Nanobody design against an Aquificaceae thioredoxin domain-containing protein

Target, thioredoxin domain-containing protein from Aquificaceae (possibly one domain of it): MWEGFEELTDKDIYDRAISGDKPAVVIFIKPEDPENERWFSLFSRLQRLYGDKVNFFYMDTSKTTSYQDLGIFVFPTVLYFRDTMELDRHDYFPSEEEVERSIRRLLRL
Starting nanobody (VHH), the first template, with residues numbered sequentially: QVQLVESGGGVVQPGRSLRLSCAASGSTSSIDSMGWYRQAPGKQRELVASIYLPRDITNYADSVKGRFTISRDNSKNTMYLQMNSLKPEDTAVYYCYALTVSVLPSGLRRFGSYWGQGTQVTVSS

A model of the two together, with the target as the first chain:
Amino acid sequence: MWEGFEELTDKDIYDRAISGDKPAVVIFIKPEDPENERWFSLFSRLQRLYGDKVNFFYMDTSKTTSYQDLGIFVFPTVLYFRDTMELDRHDYFPSEEEVERSIRRLLRL
Amino acid sequence: QVQLVESGGGVVQPGRSLRLSCAASGSTSSIDSMGWYRQAPGKQRELVASIYLPRDITNYADSVKGRFTISRDNSKNTMYLQMNSLKPEDTAVYYCYALTVSVLPSGLRRFGSYWGQGTQVTVSS
């Protein structure tokens, strides 16, 4: 389902997303959640617009545990990282305007 | 600002037990999560067990559930991994790790990741 997004595992989320060389959007999911389709549809549009400046990832929380280190207990949840800092999160289905605002914050726009 | 030192590794026969220790020093009050990873020769490093300290939630890899127990001693800033019923596939270098969280004056959360040097565990007959 998450075509065009890179999957993160427990061993690489810190180096690839939290302290990565580009700002990151990370979506934490459960694999059989019916909500995944509309979250993917929304974020795919943003990935097409911003994918050259922002890395887009997902984490399958049925295969990982490191999402708990980030205080995530509701799914799906999206986190926004830049330079080891969490700049924003949505633990509800955000509007496109909300996502774009958070991405612009990552890019200092 | 956090240093982690592992100990307790060694060579044992299958079915035996070992207890690993990880001593944390430095800015330990900022540690939000601690745990153990392992890496066997030619394999990728994998998570073995972890503790998320704010909620005291523990996690284990499926391959070690029921055999390994993670715990800690708050008075000594030391974390332990009790490894029972060891199998040859448990052979690896075991690394302690810690994730720190600092809250900046702006309210933003800043993360840090720290690793120990590793301790060898070898299980062979």

Everything said here about structure and binding comes from computation, not from measurement.

Round 1 combines Y52H in CDR2 with G112F in CDR3. The pair is computed to be strongly unfavorable, so the template stays as it is. In the template, Y52 lies against Q68, D69 and F73 of the target, while G112 only grazes the target's Y14. The variant has no reliably predicted placement, so its new contacts cannot be read. Histidine offers a smaller, more polar ring than tyrosine, which may suit target F73 less well, but the two mutations are not separated here.

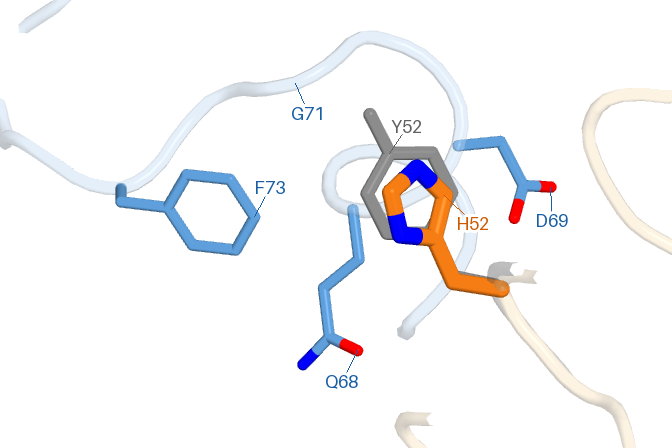
Close-up of Y52H, with the old side chain gray, the new one orange and target residues Q68, D69, G71 and F73 blue; the variant is laid onto the earlier design's pose. Throughout, dashed lines are the polar contacts of just the one model drawn; only those that persist from model to model count as bonds in the text.

Round 2 makes the single CDR3 mutation R110Y. It underperforms the template by a wide margin in silico, and the template is kept. R110 uses its side chain to hydrogen-bond the backbone of target D83 and to reach T84, and it also rests against T84 and M85. With tyrosine, the prediction no longer settles on a dependable interface. Tyrosine can still hydrogen-bond, but it has no positive charge to set near the acidic D83, which may be the loss that matters.

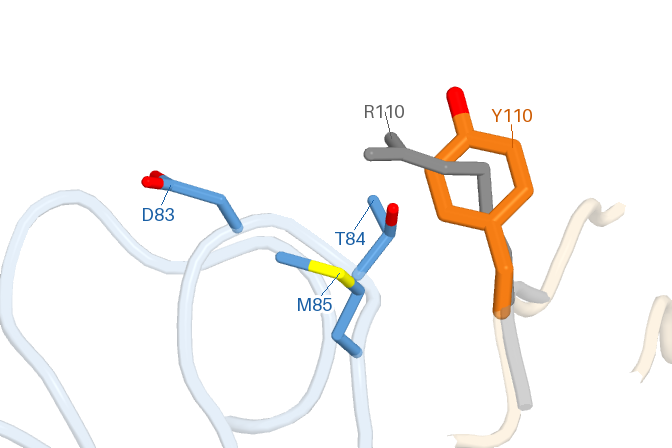
Close-up of R110Y with target residues D83, T84 and M85.

Round 3 changes Y97L, also in CDR3. This is computed to be highly unfavorable, and the template does not change. Y97 makes only a glancing contact with target D69, and the leucine variant cannot be placed with confidence. Leucine lacks the tyrosine's aromatic ring and hydroxyl, but so slight a contact does not explain so large a drop. The cause remains open.

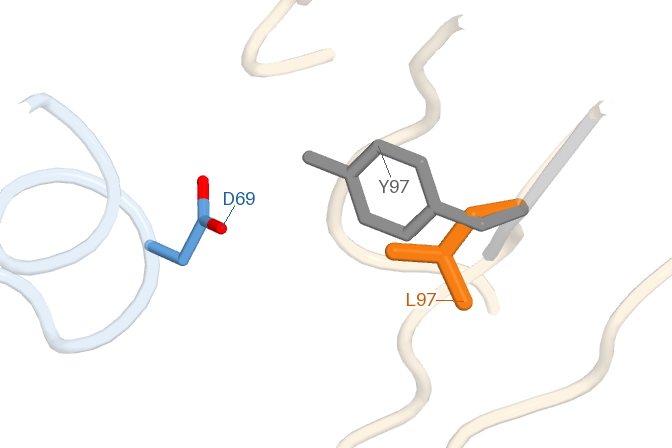
Close-up of Y97L with target residue D69, the variant laid onto the earlier design's pose.

Round 4 returns to position 110 with R110L. Again the variant falls far below the template in silico and is not carried forward. The arginine's hydrogen bonds to T84 and to the backbone of D83 on the target are beyond the reach of a leucine side chain, which could offer only nonpolar contact with a neighbor such as M85. No trustworthy pose emerges. The likely reason is that this polar edge of the target leaves a purely greasy side chain without partners.

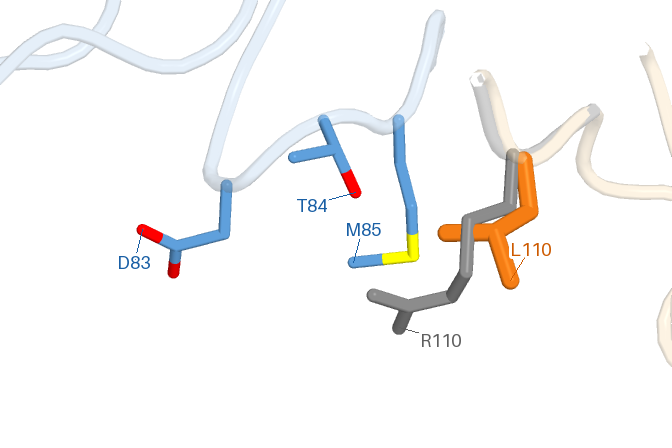
Close-up of R110L with target residues D83, T84 and M85.

Round 5 introduces L99D in CDR3. The mutation is computed to be very unfavorable, so the template stands. L99 sits between Y14 and D69 of the target, giving the tyrosine a nonpolar neighbor. Aspartate is smaller and negatively charged, and the model finds no secure arrangement for it. Repulsion between the new acid and target D69 is a plausible explanation.

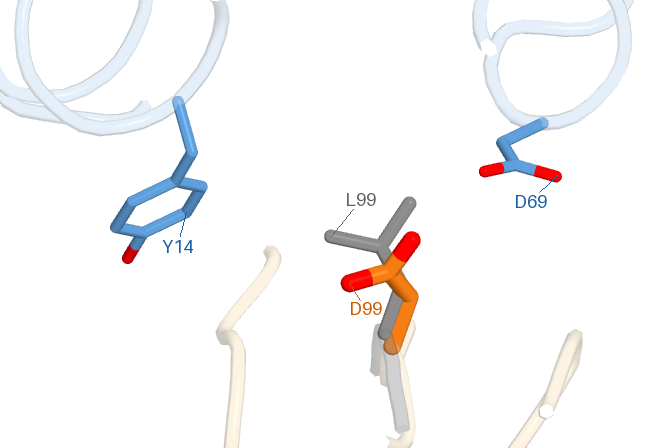
Close-up of L99D with target residues Y14 and D69, the variant laid onto the earlier design's pose.

Round 6 tries R110K. It is computed to be neutral, about level with the template, which is retained. K110 gives up the hydrogen bond to the backbone of target D83 but keeps the one to T84, along with the contacts to T84 and M85. Elsewhere, the framework residue L47 now touches target T65. Since lysine holds its own where tyrosine and leucine do not, a long, positively charged side chain appears to be what this position needs, and the D83 hydrogen bond looks dispensable.

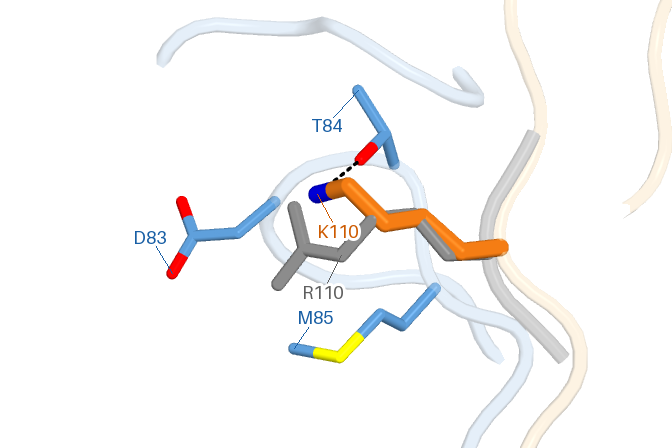
Close-up of R110K with target residues D83, T84 and M85.

Round 7 cuts a large CDR3 side chain back with F111A. The variant underperforms in silico, though less severely than many losing changes, and the template remains. F111 reaches I18, L70 and F81 of the target, while its backbone hydrogen-bonds Y14 and T84. A111 merely brushes I18, D69 and L70, both backbone hydrogen bonds disappear, and the nanobody adopts a different pose. Alanine is probably too small to fill the greasy site that the phenylalanine occupies.

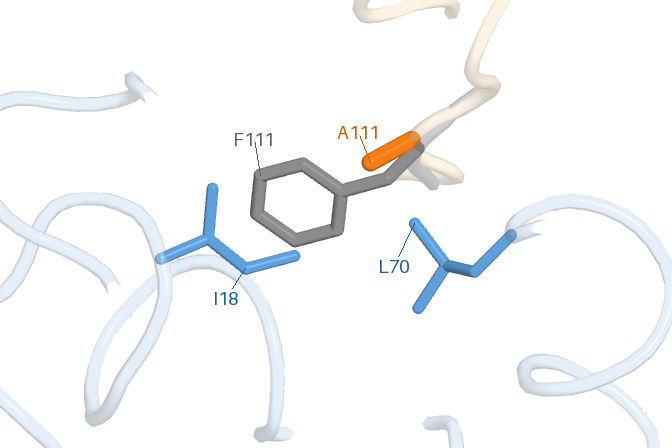
Close-up of F111A with target residues I18 and L70, the old binder laid onto the new pose.

Round 8 joins Y97M and S113D, both in CDR3. Together they are computed to be strongly unfavorable, and the template is unchanged. Y97 has its marginal contact with target D69, and S113 sits against target Y14. Neither replacement can be located reliably. The aspartate adds negative charge to a loop that already runs close to the target's acidic D69, which may count against it, but the pair cannot show which mutation does the damage.

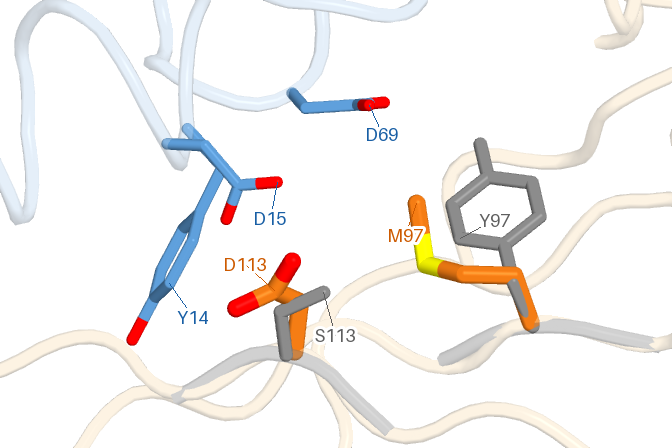
Close-up of S113D and Y97M with target residues Y14, D15 and D69, the variant laid onto the earlier design's pose.

Round 9 replaces a CDR3 glycine through G112I. It outperforms the template by a wide margin in silico and becomes the new template. G112 hardly meets target Y14, whereas I112 makes a real contact with target T84. In exchange, the neighboring F111 no longer touches I18. One added contact does not fully account for a gain this large. Isoleucine is also far less flexible than glycine, so a steadier loop may contribute.

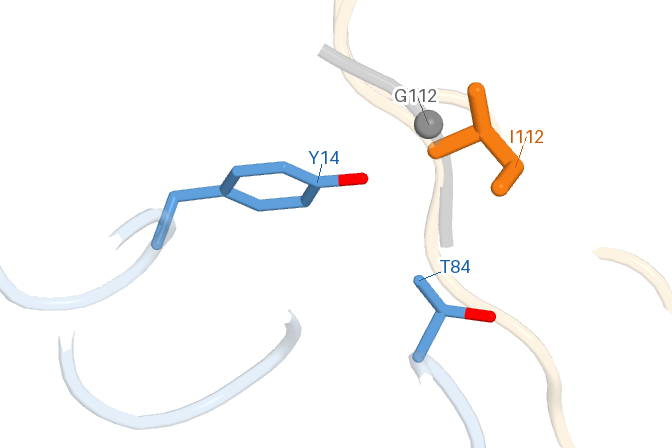
Close-up of G112I with target residues Y14 and T84.

Round 10 applies R55Y in CDR2 and L108A in CDR3 to the design carrying I112. The combination is computed to be unfavorable, and the template holds. Y55 keeps the arginine's contact with target F73. A108, by contrast, only skims E86 and L87, where L108 had rested firmly on L87. Nearby, R109 loses its salt bridge with target E86, while R110 gains a hydrogen bond to the backbone of D83. The contacts point toward the lost bulk at 108, though the pairing leaves this unproven.

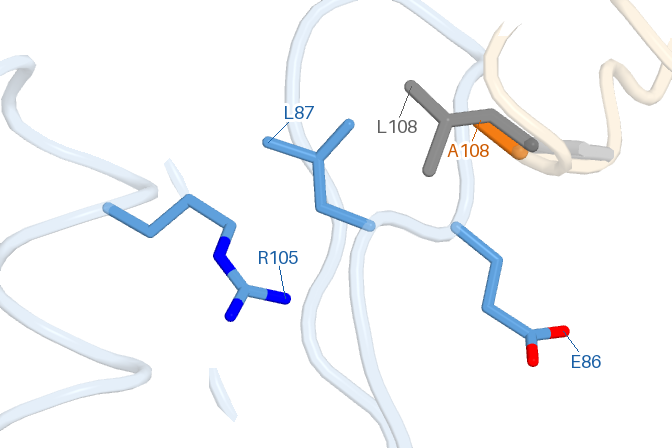
Close-up of L108A with target residues E86, L87 and R105.

Round 11 pairs L99Y with L108D, both in CDR3. In silico it trails the template by a large margin and is dropped. Y99 still meets target D69 but loses Y14, and D108 has no stable contact in place of the leucine's hold on L87. The pose shifts too: S33 loses its hydrogen bond to D69, and Y52 comes away from Q68 and D69. A charged side chain is a poor match for the nonpolar L87, although L99Y may share the blame.

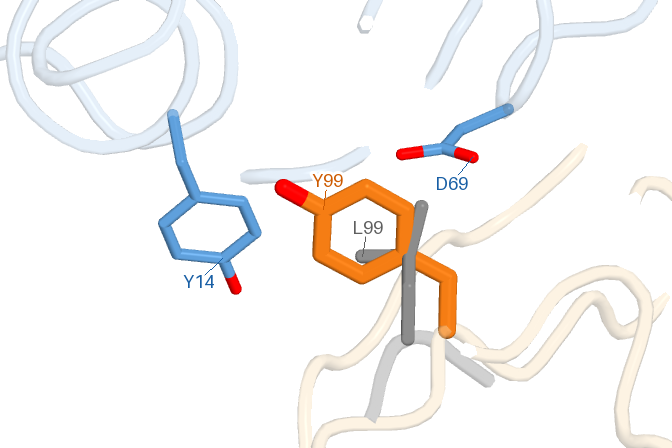
Close-up of L99Y with target residues Y14 and D69.

Round 12 moves to CDR2 with I57T. The mutation is computed to be very unfavorable, leaving the template in place. I57 presses its nonpolar side chain against the aromatic ring of target F73. Threonine is smaller and carries a hydroxyl, and the resulting complex has no dependable pose. Reduced greasy contact with F73 is the probable reason.

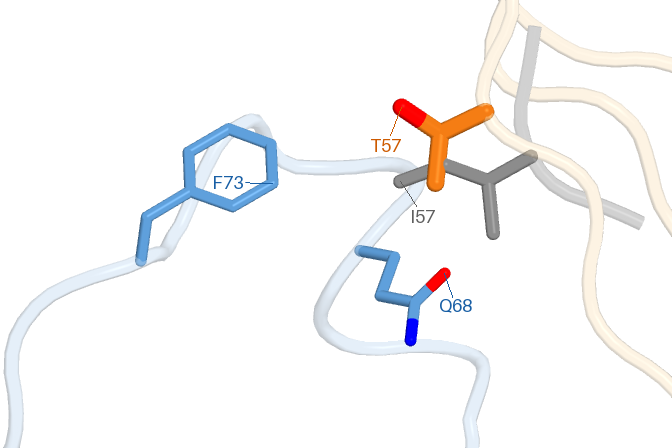
Close-up of I57T with target residues Q68 and F73.

Round 13 tests the same position with I57A. This too falls well short of the template in silico, and nothing is carried forward. Alanine is nonpolar like isoleucine but much smaller, and the interface is once more left without a credible placement. Because a small nonpolar residue fares as badly as a small polar one, the bulk facing target F73 seems to matter, not just the absence of polarity.

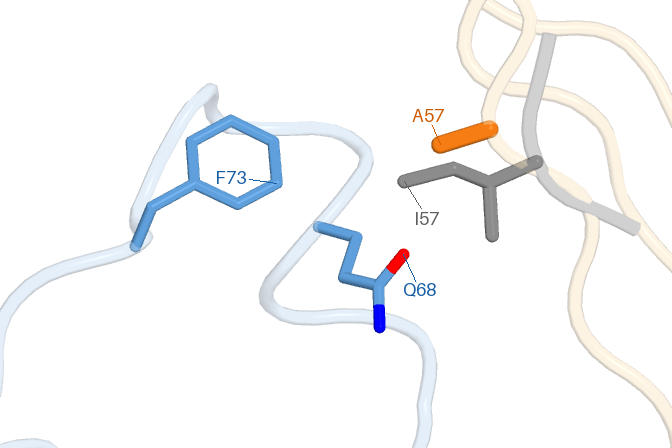
Close-up of I57A with target residues Q68 and F73.

Round 14 combines S33D in CDR1 with L108A in CDR3. The result is computed to be strongly unfavorable, and the template survives. S33 is small enough to sit on target D69 and hydrogen-bond it, while L108 covers target L87. The variant yields no secure pose. Putting an aspartate next to D69 should set two negative charges against each other, but L108A is present as well, so the effect of S33D alone is unknown.

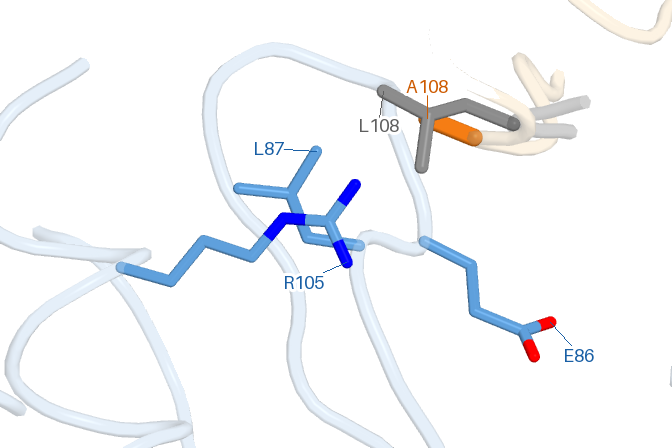
Close-up of L108A with target residues E86, L87 and R105.

Round 15 makes Y52S in CDR2. On its own, it underperforms the template by a wide margin in silico and is not kept. Y52 spans Q68, D69 and F73 of the target, a broad footprint for one side chain. Serine keeps a hydroxyl but has no ring, and the model cannot place the variant convincingly. The aromatic surface is therefore likely to be the important feature here.

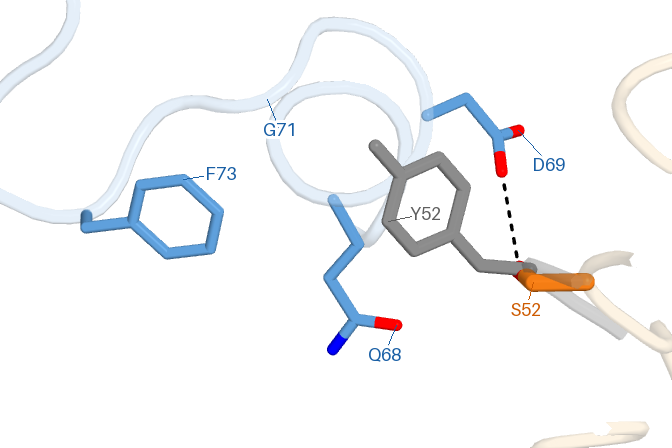
Close-up of Y52S with target residues Q68, D69, G71 and F73.

Round 16 brings together N59T in CDR2 and F111H in CDR3. The pair is computed to be highly unfavorable, so the template carries on. N59 hydrogen-bonds target Q68 and touches T65; F111 lies on L70 and F81, with backbone hydrogen bonds to Y14 and T84. No reliable interface is predicted after the change. Histidine is more polar than phenylalanine and may suit the greasy L70 and F81 poorly, but N59T could equally be responsible.

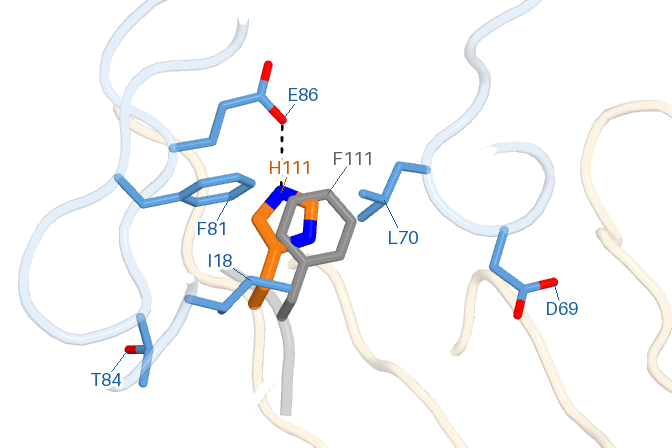
Close-up of F111H with target residues I18, D69, L70, F81, T84 and E86.

Round 17 combines F111W with S113N in CDR3. It outperforms the template in silico, a clear gain, and becomes the new template. W111 keeps L70 and both backbone hydrogen bonds, trades F81 for D69, and adds a hydrogen bond to target E86. N113 repeats the serine's contacts with Y14. Nearby, L108 also reaches M85 and R109 lies closer against E86. Tryptophan's ability to be both greasy and hydrogen-bonding may explain the gain, but N113 is not tested separately.

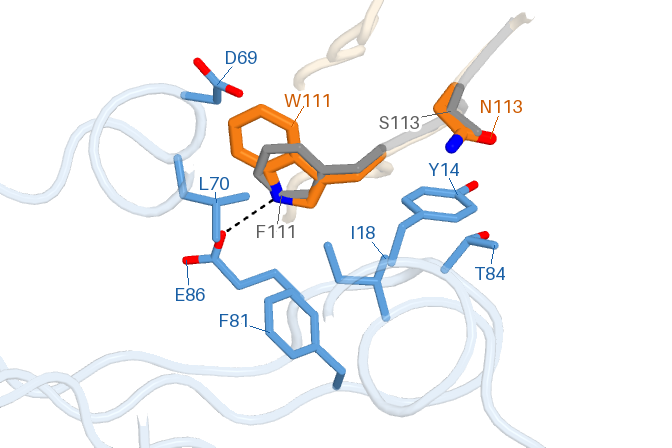
Close-up of F111W and S113N with target residues Y14, I18, D69, L70, F81, T84 and E86.

Round 18 removes a whole side chain with R109G in CDR3. The mutation is computed to be very unfavorable, and the template is retained. R109 forms a salt bridge with target E86, lies against it and shares a backbone hydrogen bond with it, all despite the like charge of R89 close by. Glycine has no side chain to carry the charge, and the prediction loses its grip on the complex. The missing salt bridge is the most likely cause.

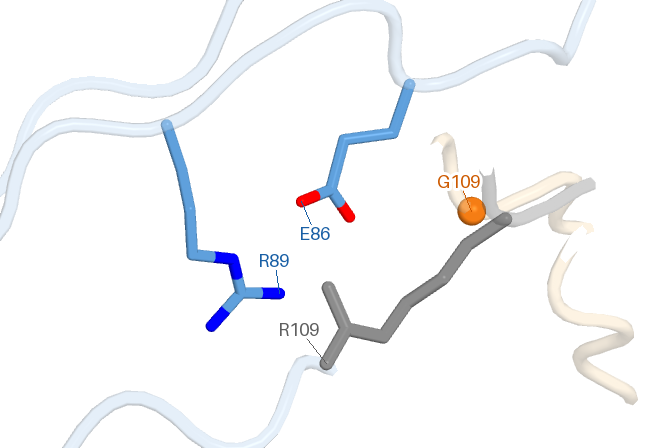
Close-up of R109G with target residues E86 and R89, the variant laid onto the earlier design's pose.

The best design overall is the template from round 17, which carries F111W/G112I/S113N and is computed to be far more favorable than the starting nanobody: QVQLVESGGGVVQPGRSLRLSCAASGSTSSIDSMGWYRQAPGKQRELVASIYLPRDITNYADSVKGRFTISRDNSKNTMYLQMNSLKPEDTAVYYCYALTVSVLPSGLRRWINYWGQGTQVTVSS

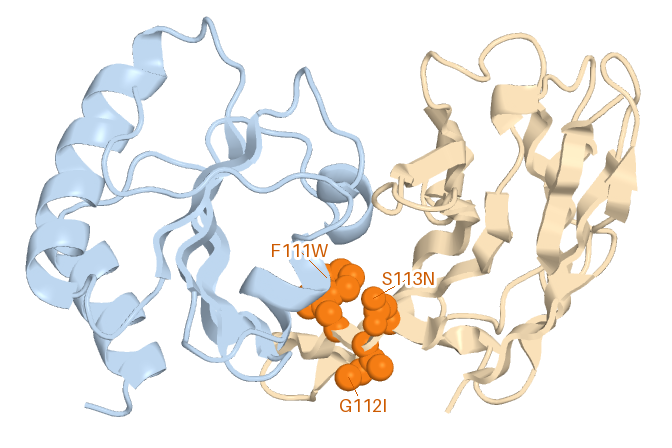
The whole final complex, with the target pale blue, the binder pale orange and the side chains that differ from the start shown as orange spheres.

What this target wants from a binder, as far as the predictions go, is a CDR2 that covers F73 and a CDR3 that runs along the stretch from D83 to L87 while reaching Y14 and L70. In CDR2, they favor a full-sized aromatic at 52 and a bulky nonpolar residue at 57, since serine at 52 and both threonine and alanine at 57 fail alone. In CDR3, position 110 calls for a long, positive side chain beside T84 and M85: lysine matches arginine, while tyrosine and leucine do not. Arginine at 109 pairs with E86 and should not be reduced to glycine. Position 111 needs a large aromatic. Alanine is worse there, and tryptophan appears in the best design, though only together with N113. Isoleucine at 112 is strongly favored over glycine. Leucine at 108 looks worth keeping against L87, but every change there came with another mutation. The safest warning concerns charge: aspartate at 99, near D69, is predicted to be very costly by itself, and the aspartates at 33, 108 and 113 all appear in losing pairs. Y97 should also be left alone, even though its contacts do not show why.